# A nanobody against the EIIB domain of a glucose transporter

The target is the PTS EIIB type-1 domain of the glucose-specific EIICB component of the phosphotransferase system from Buchnera aphidicola subsp. Baizongia pistaciae. The site spans several strands, their connecting loops and the neighbouring helices.

Target sequence: KETALLVISILGGKTNIINLDACITRLRITVLDISKVNQKKLKNLGASGVIVSGSGIQIVFGTQSDHIKTEIDNYMSNTNQ

Starting nanobody (VHH), 121 residues: DVQLVESGGGLVQPGGSLRLSCAASGFTFSRYAMGWFRQAPGKEREFIGAINGKWGIAYYEVSEKGRFTISRDNSKNTLYLQMNSLRPEDTAVYYCAARDVDYGGGKYDYWGQGTLVTVSS

Predicted structure:
Amino acid sequence: KETALLVISILGGKTNIINLDACITRLRITVLDISKVNQKKLKNLGASGVIVSGSGIQIVFGTQSDHIKTEIDNYMSNTNQ
Amino acid sequence: DVQLVESGGGLVQPGGSLRLSCAASGFTFSRYAMGWFRQAPGKEREFIGAINGKWGIAYYEVSEKGRFTISRDNSKNTLYLQMNSLRPEDTAVYYCAARDVDYGGGKYDYWGQGTLVTVSS
């Protein structure tokens, strides 16, 4: 949960995240504006890897990826008001 | 085939309100982020804001904050722009656009033909 909030902040906040998915080892995010992403902090997350391509970001969290995706999704859903 | 059709434009007095609609067809609406843009005569196209499909969370450019509200109804495949406190400077052709949020680029793939909003006394 603390990790999920940190990731959201690094990505430019809830309004900058426009899609979220996960595979077995990676969190996959699409952002509205890549310039709002703090890429230095992103690389310092302690993940196994970070890939930035256009508006797409993949973060390699390993087996925690689905957990983190779920926590982000829950936060985004609960703050939609 | 993909279509985006804006409606609701027209002549409105300064200080008035107007609600624009954008009817979408030919793609899975809920999978796309939707944006509003406008273009005044002789000016470049200007981004107003966007709303994601997954959570319905809107982003606004700072200059439009507080006067404009973006919403969507995924069950009706419709995007909305509520404009309040209109000024003559808001006179423009307003466009909706759809952006695939699948991993990758930041391009709007589909555009409407626009609806004219004229703010004049």

All structures and changes in binding described here are computed predictions, not experimental observations. Residues are numbered sequentially along each chain, without an antibody numbering scheme.

At the start, the binder's CDR2 lies against target I17 to L20 and the nearby helices, while CDR3 reaches target T30 to L32 and the loop around S55. Each step mutates the best design so far, the incumbent, and is compared with it.

## Step 1: W55I

With W55I in CDR2, the nanobody is predicted to bind much more weakly, and the mutation is dropped. The tryptophan rests against target I17, I18, N19, L20 and M76 and hydrogen-bonds to D73. The mutant cannot be placed reliably on the target. Isoleucine is smaller and lacks the indole NH, so hydrophobicity alone is probably insufficient here.

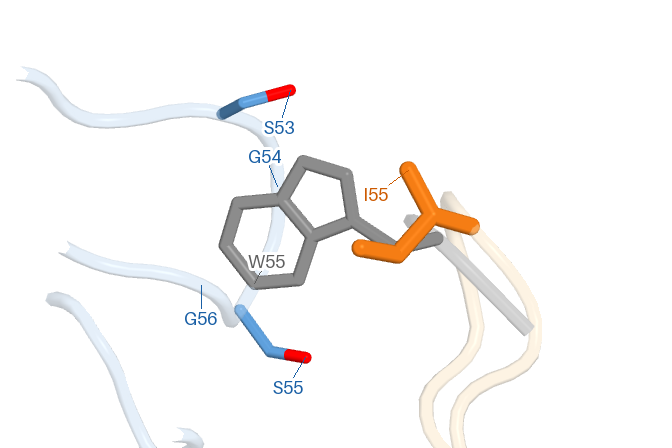
W55I beside target S53 to G56, with the binders superimposed, the old side chain gray, the new one orange and target residues blue. Each close-up shows one of several predicted models, with close polar atoms joined by dashes; a bond that most other predictions lack is treated as absent in the text.

## Step 2: R99F+V101L+Y103W

Predicted affinity decreases sharply with R99F+V101L+Y103W in CDR3, so the starting design stays. Binder R99 hydrogen-bonds to target S55 and the backbone of V31 and L32; binder V101 touches target I18 and N19; binder Y103 hydrogen-bonds to target Q58. No dependable complex emerges. Phenylalanine cannot reproduce the arginine's bonds, although the two enlarged side chains may share the blame.

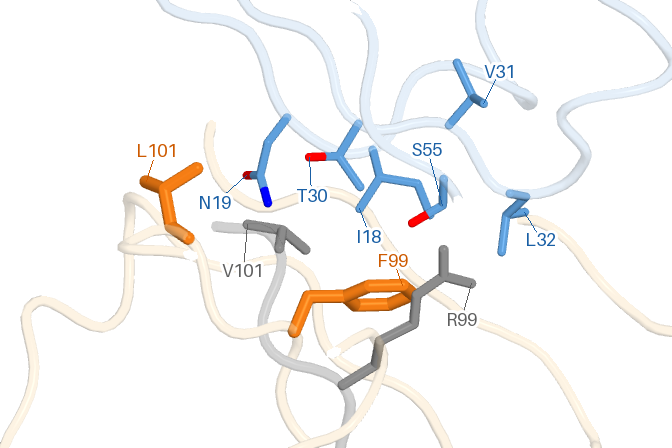
R99F and V101L with target I18, N19, T30, V31, L32 and S55.

## Step 3: G105S

G105S in CDR3 is expected to enhance affinity slightly and is carried forward. The glycine only grazes target S55, and the serine makes no lasting contact, so the interface offers no direct explanation.

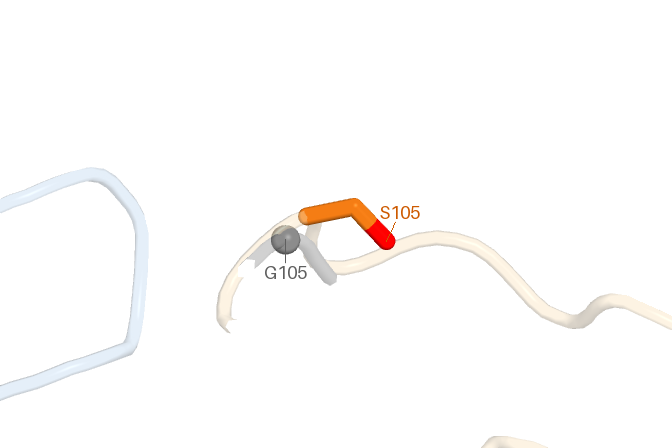
G105S, with no target residue near enough to draw.

## Step 4: W55I+R99I+V101S

The W55I+R99I+V101S variant is predicted to bind far more weakly and is discarded. In the incumbent, binder W55 and R99 combine packing with side-chain hydrogen bonds, and V101 lies against target I18 and N19. The variant has no well-defined binding mode, plausibly because both CDR2 and CDR3 lose contact surface and hydrogen-bond donors.

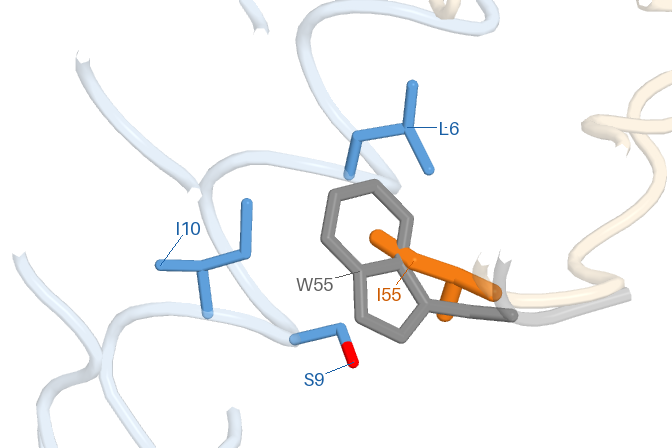
W55I with target L6, S9 and I10, the earlier binder superimposed.

## Step 5: V101S+G104I

V101S+G104I in CDR3 is expected to reduce affinity greatly, and the incumbent stands. The valine had covered target I18 and N19, while the glycine shared a backbone hydrogen bond with target S55. The mutant's placement is uncertain. Lost nonpolar contact at 101 or added bulk at 104 could be responsible.

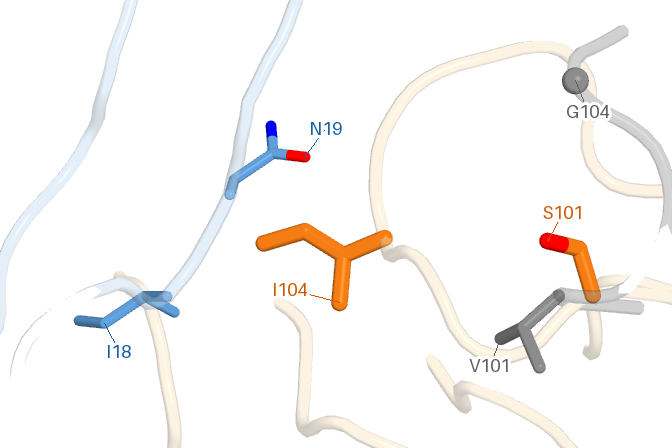
G104I and V101S with target I18 and N19, the earlier binder superimposed.

## Step 6: A58Y

A58Y in CDR2 brings a large decrease in predicted affinity and is rejected. The alanine scarcely reaches target T15, and the tyrosine variant yields no trustworthy complex. Position 58 lies between binder I57 and Y59, both in contact with the target, so a large ring may disturb their arrangement.

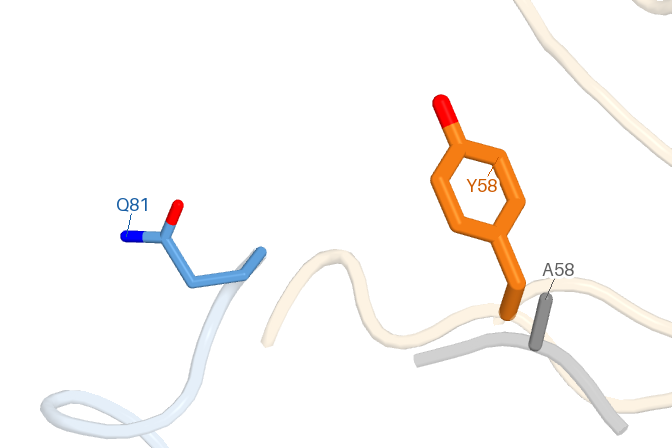
A58Y with target Q81.

## Step 7: G56L+D102R+G104T

With G56L+D102R+G104T, the nanobody is predicted to bind more tightly and becomes the incumbent. In CDR3, T104 keeps the glycine's backbone bond to target S55, adds another hydrogen bond there and settles against target S55 and G56. Binder position 56 in CDR2 has no steady contact before or after, and D102R gives up a marginal touch on target N19.

Elsewhere, binder K54 exchanges its bond to the target L20 backbone for a salt bridge with D73. Target I18 gains contact with binder W55 but loses it with R99, and binder N52 loses its bond to target I17. The threonine's fit and the salt bridge are plausible contributors, but no mutation is isolated.

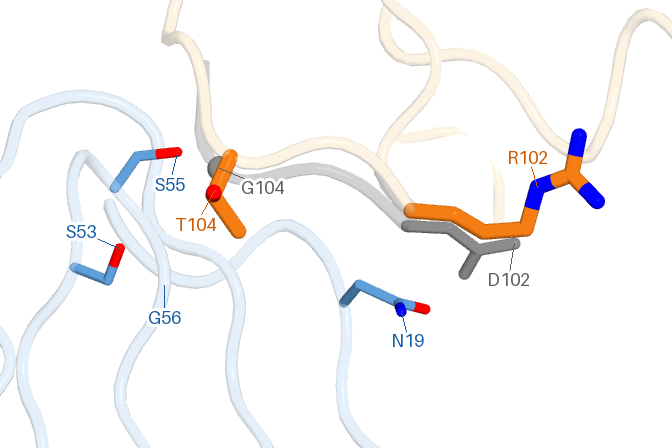
G104T and D102R with target N19, S53, S55 and G56.

## Step 8: S30N+G53P+I57F

Predicted affinity is essentially unchanged by S30N+G53P+I57F, which is not kept. In CDR2, F57 meets the same target residues as isoleucine, K14, T15 and M76, and P53 brushes target I18. Position 30 in CDR1 stays out of contact. Binder W55 gains a hydrogen bond to target S77 while binder Y59 loses one to target K36, perhaps an even trade.

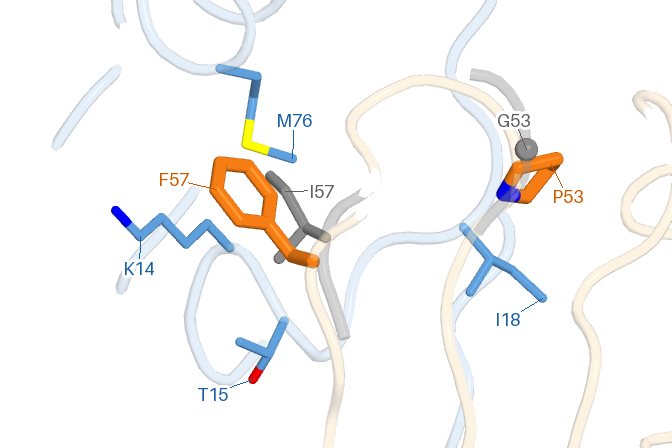
I57F and G53P with target K14, T15, I18 and M76.

## Step 9: S105H

S105H in CDR3 is expected to leave affinity about the same, so serine remains. Either residue only skims target S55. Binder T104 gains a bond to the target S53 backbone, possibly offset by lost packing of binder W55 and I57 against target S77 and M76, respectively.

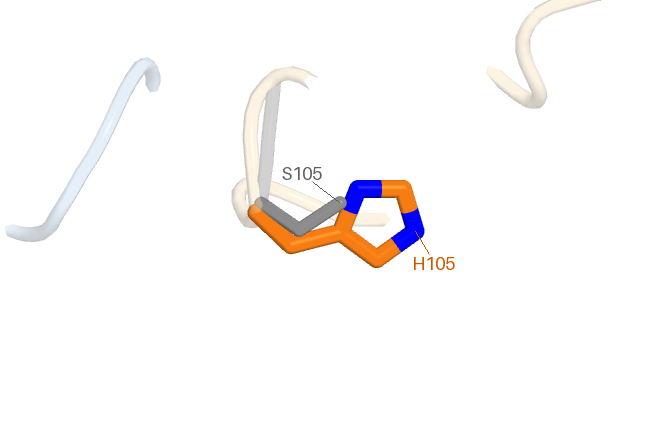
S105H, with no target residue within drawing range.

## Step 10: I57H+Y59S+S105P

I57H+Y59S+S105P is expected to reduce affinity severely and is set aside. Binder I57 covers target K14, T15 and M76, while binder Y59 lies against target T15, L32 and K36 and hydrogen-bonds to the last. No reliable arrangement is found for the mutant. Polar histidine and small serine probably serve this patch poorly, though proline could also distort CDR3.

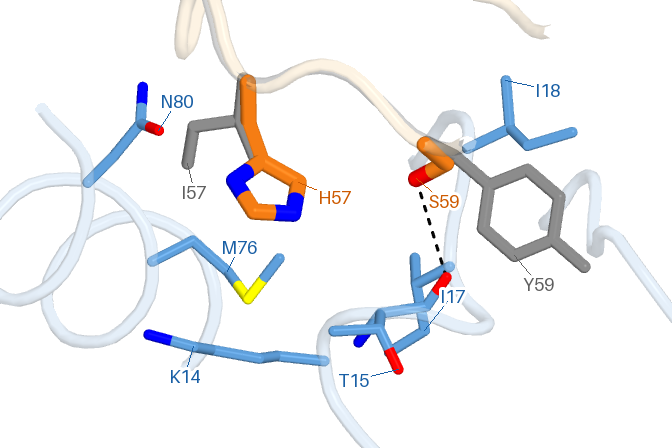
I57H and Y59S with target K14, T15, I17, I18, M76 and N80, the earlier binder superimposed.

## Step 11: D100H+Y103N

Predicted affinity increases slightly with D100H+Y103N, and both CDR3 mutations are retained. Position 100 has no steady contact in either form. By now Y103 only grazes target T30 and S55, as does the asparagine. Binder R102 gains a salt bridge to target D21, while binder W55 loses contact with target I18 and N19. The benefit may be indirect, with removal of a nearby negative charge freeing the arginine.

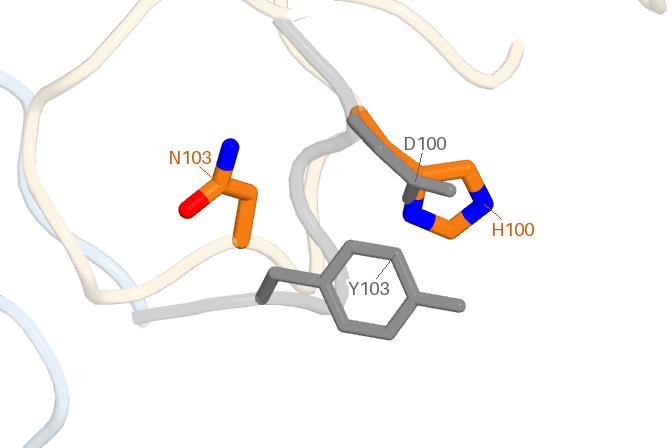
Y103N and D100H, with no target residue close enough to show.

## Step 12: K54H+W55R+G106Q

The K54H+W55R+G106Q variant is predicted to bind much more weakly, leaving the incumbent in place. Binder K54 and W55 both engage target D73, and the tryptophan also covers target I17, L20, M76 and S77. G106 in CDR3 hardly meets target S55. The mutant has no dependable position on the target. Arginine could pair with an aspartate, but probably replaces the indole poorly on this largely nonpolar surface; losing the lysine may add to the cost.

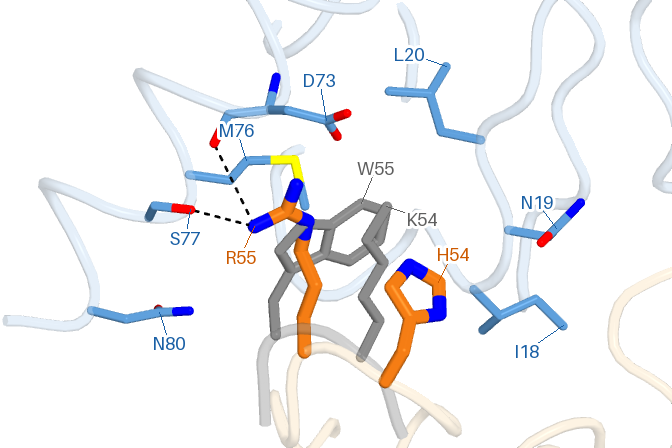
W55R and K54H with target I18 to L20, D73, M76, S77 and N80.

## Step 13: R102N+N103T

R102N+N103T in CDR3 makes little difference to predicted affinity and is not adopted. Position 102 swaps the salt bridge with target D21 for a hydrogen bond to N19, and position 103 moves from marginal contact to a backbone hydrogen bond with target S55. Binder N52 and W55 recover contacts along target I17 to N19, while binder T104 loses packing against target S55. The D21 salt bridge therefore appears replaceable.

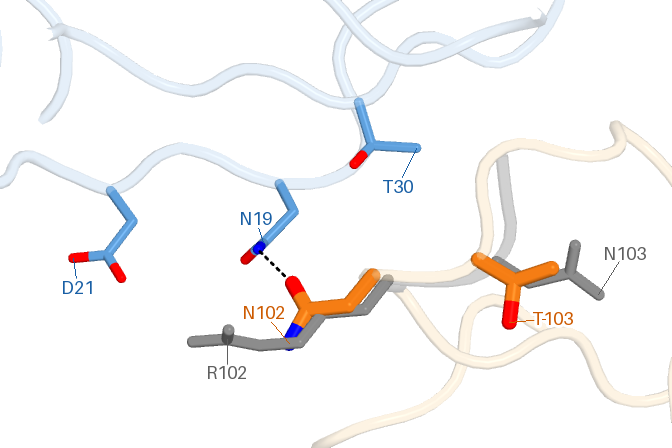
R102N and N103T with target N19, D21 and T30.

## Step 14: R31D+N52D

With R31D+N52D, predicted affinity decreases steeply, and neither mutation is kept. R31 in CDR1 has no stable target contact, whereas N52 in CDR2 sits against target I18. The mutant complex is too uncertain to interpret. A carboxylate beside that isoleucine may be costly to bury, but the charge reversal at 31 could also matter.

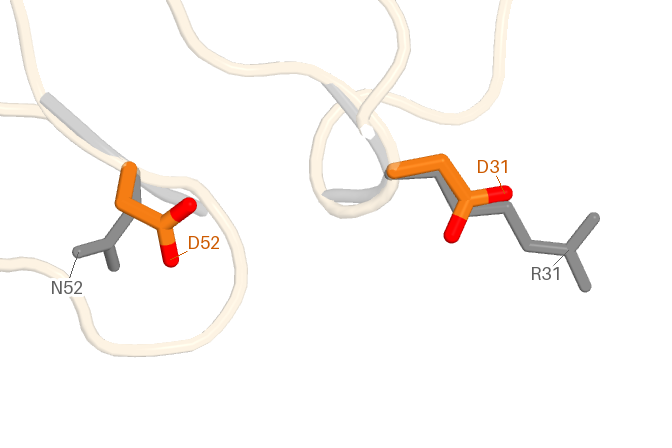
N52D and R31D, with the earlier binder superimposed and no target residue near enough to draw.

## Step 15: G53P+K107E+Y108F

G53P+K107E+Y108F is expected to enhance affinity slightly and is accepted. P53 in CDR2 lightly touches target I18, where glycine had no steady contact. In CDR3, position 107 remains uninvolved, and F108 loses the tyrosine's faint contact with target L32. Binder framework residue F47 now packs against that leucine, which may explain the gain. G53P also appears in the neutral step 8, so proline cannot be given the credit alone.

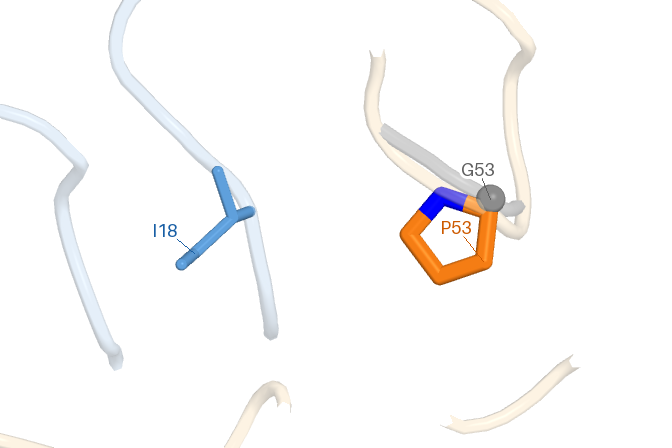
G53P with target I18.

## What the target asks of a binder

The best design carries G53P+G56L+D100H+D102R+Y103N+G104T+G105S+K107E+Y108F. It is predicted to bind far more tightly than the starting nanobody, with a confidently modelled interface.

Final sequence: DVQLVESGGGLVQPGGSLRLSCAASGFTFSRYAMGWFRQAPGKEREFIGAINPKWLIAYYEVSEKGRFTISRDNSKNTLYLQMNSLRPEDTAVYYCAARHVRNTSGEFDYWGQGTLVTVSS

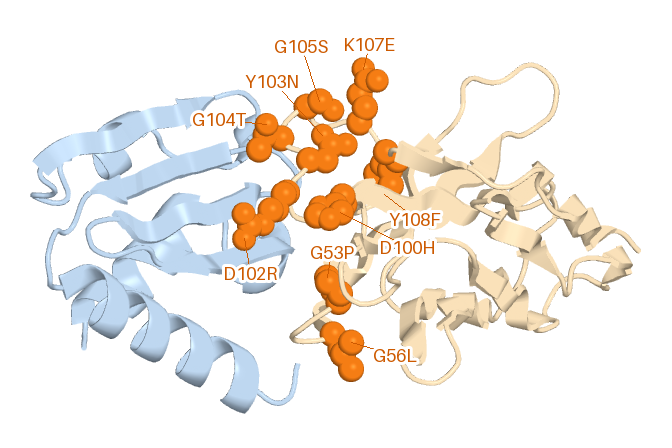
The final complex, with the target pale blue, the binder pale orange and side chains that differ from the start as orange spheres.

In CDR2, the predictions favor tryptophan at 55, covering target I17, L20 and M76 while hydrogen-bonding to D73. Around it they favor a neutral N52 bonding to the target I17 backbone, a positive K54 beside target D73, a hydrophobic residue at 57 (isoleucine, with phenylalanine apparently tolerated), and Y59 against target T15, L32 and K36.

In CDR3, they favor R99 for its hydrogen bonds to target V31, L32 and S55, a compact V101 against target N19, and threonine at 104 against target S55 and G56. Position 102 seems more permissive: its arginine ends up near the like-charged target R28, without the D21 salt bridge. Apart from W55, these preferences rest on contacts and combined mutations.

The predictions disfavor isoleucine at binder position 55 and tyrosine at 58, along with combinations that replace R99 or V101, put a charge at 52 or 55, or strip packing from 57 and 59. They favor preserving these central contacts and varying the loop residues around them.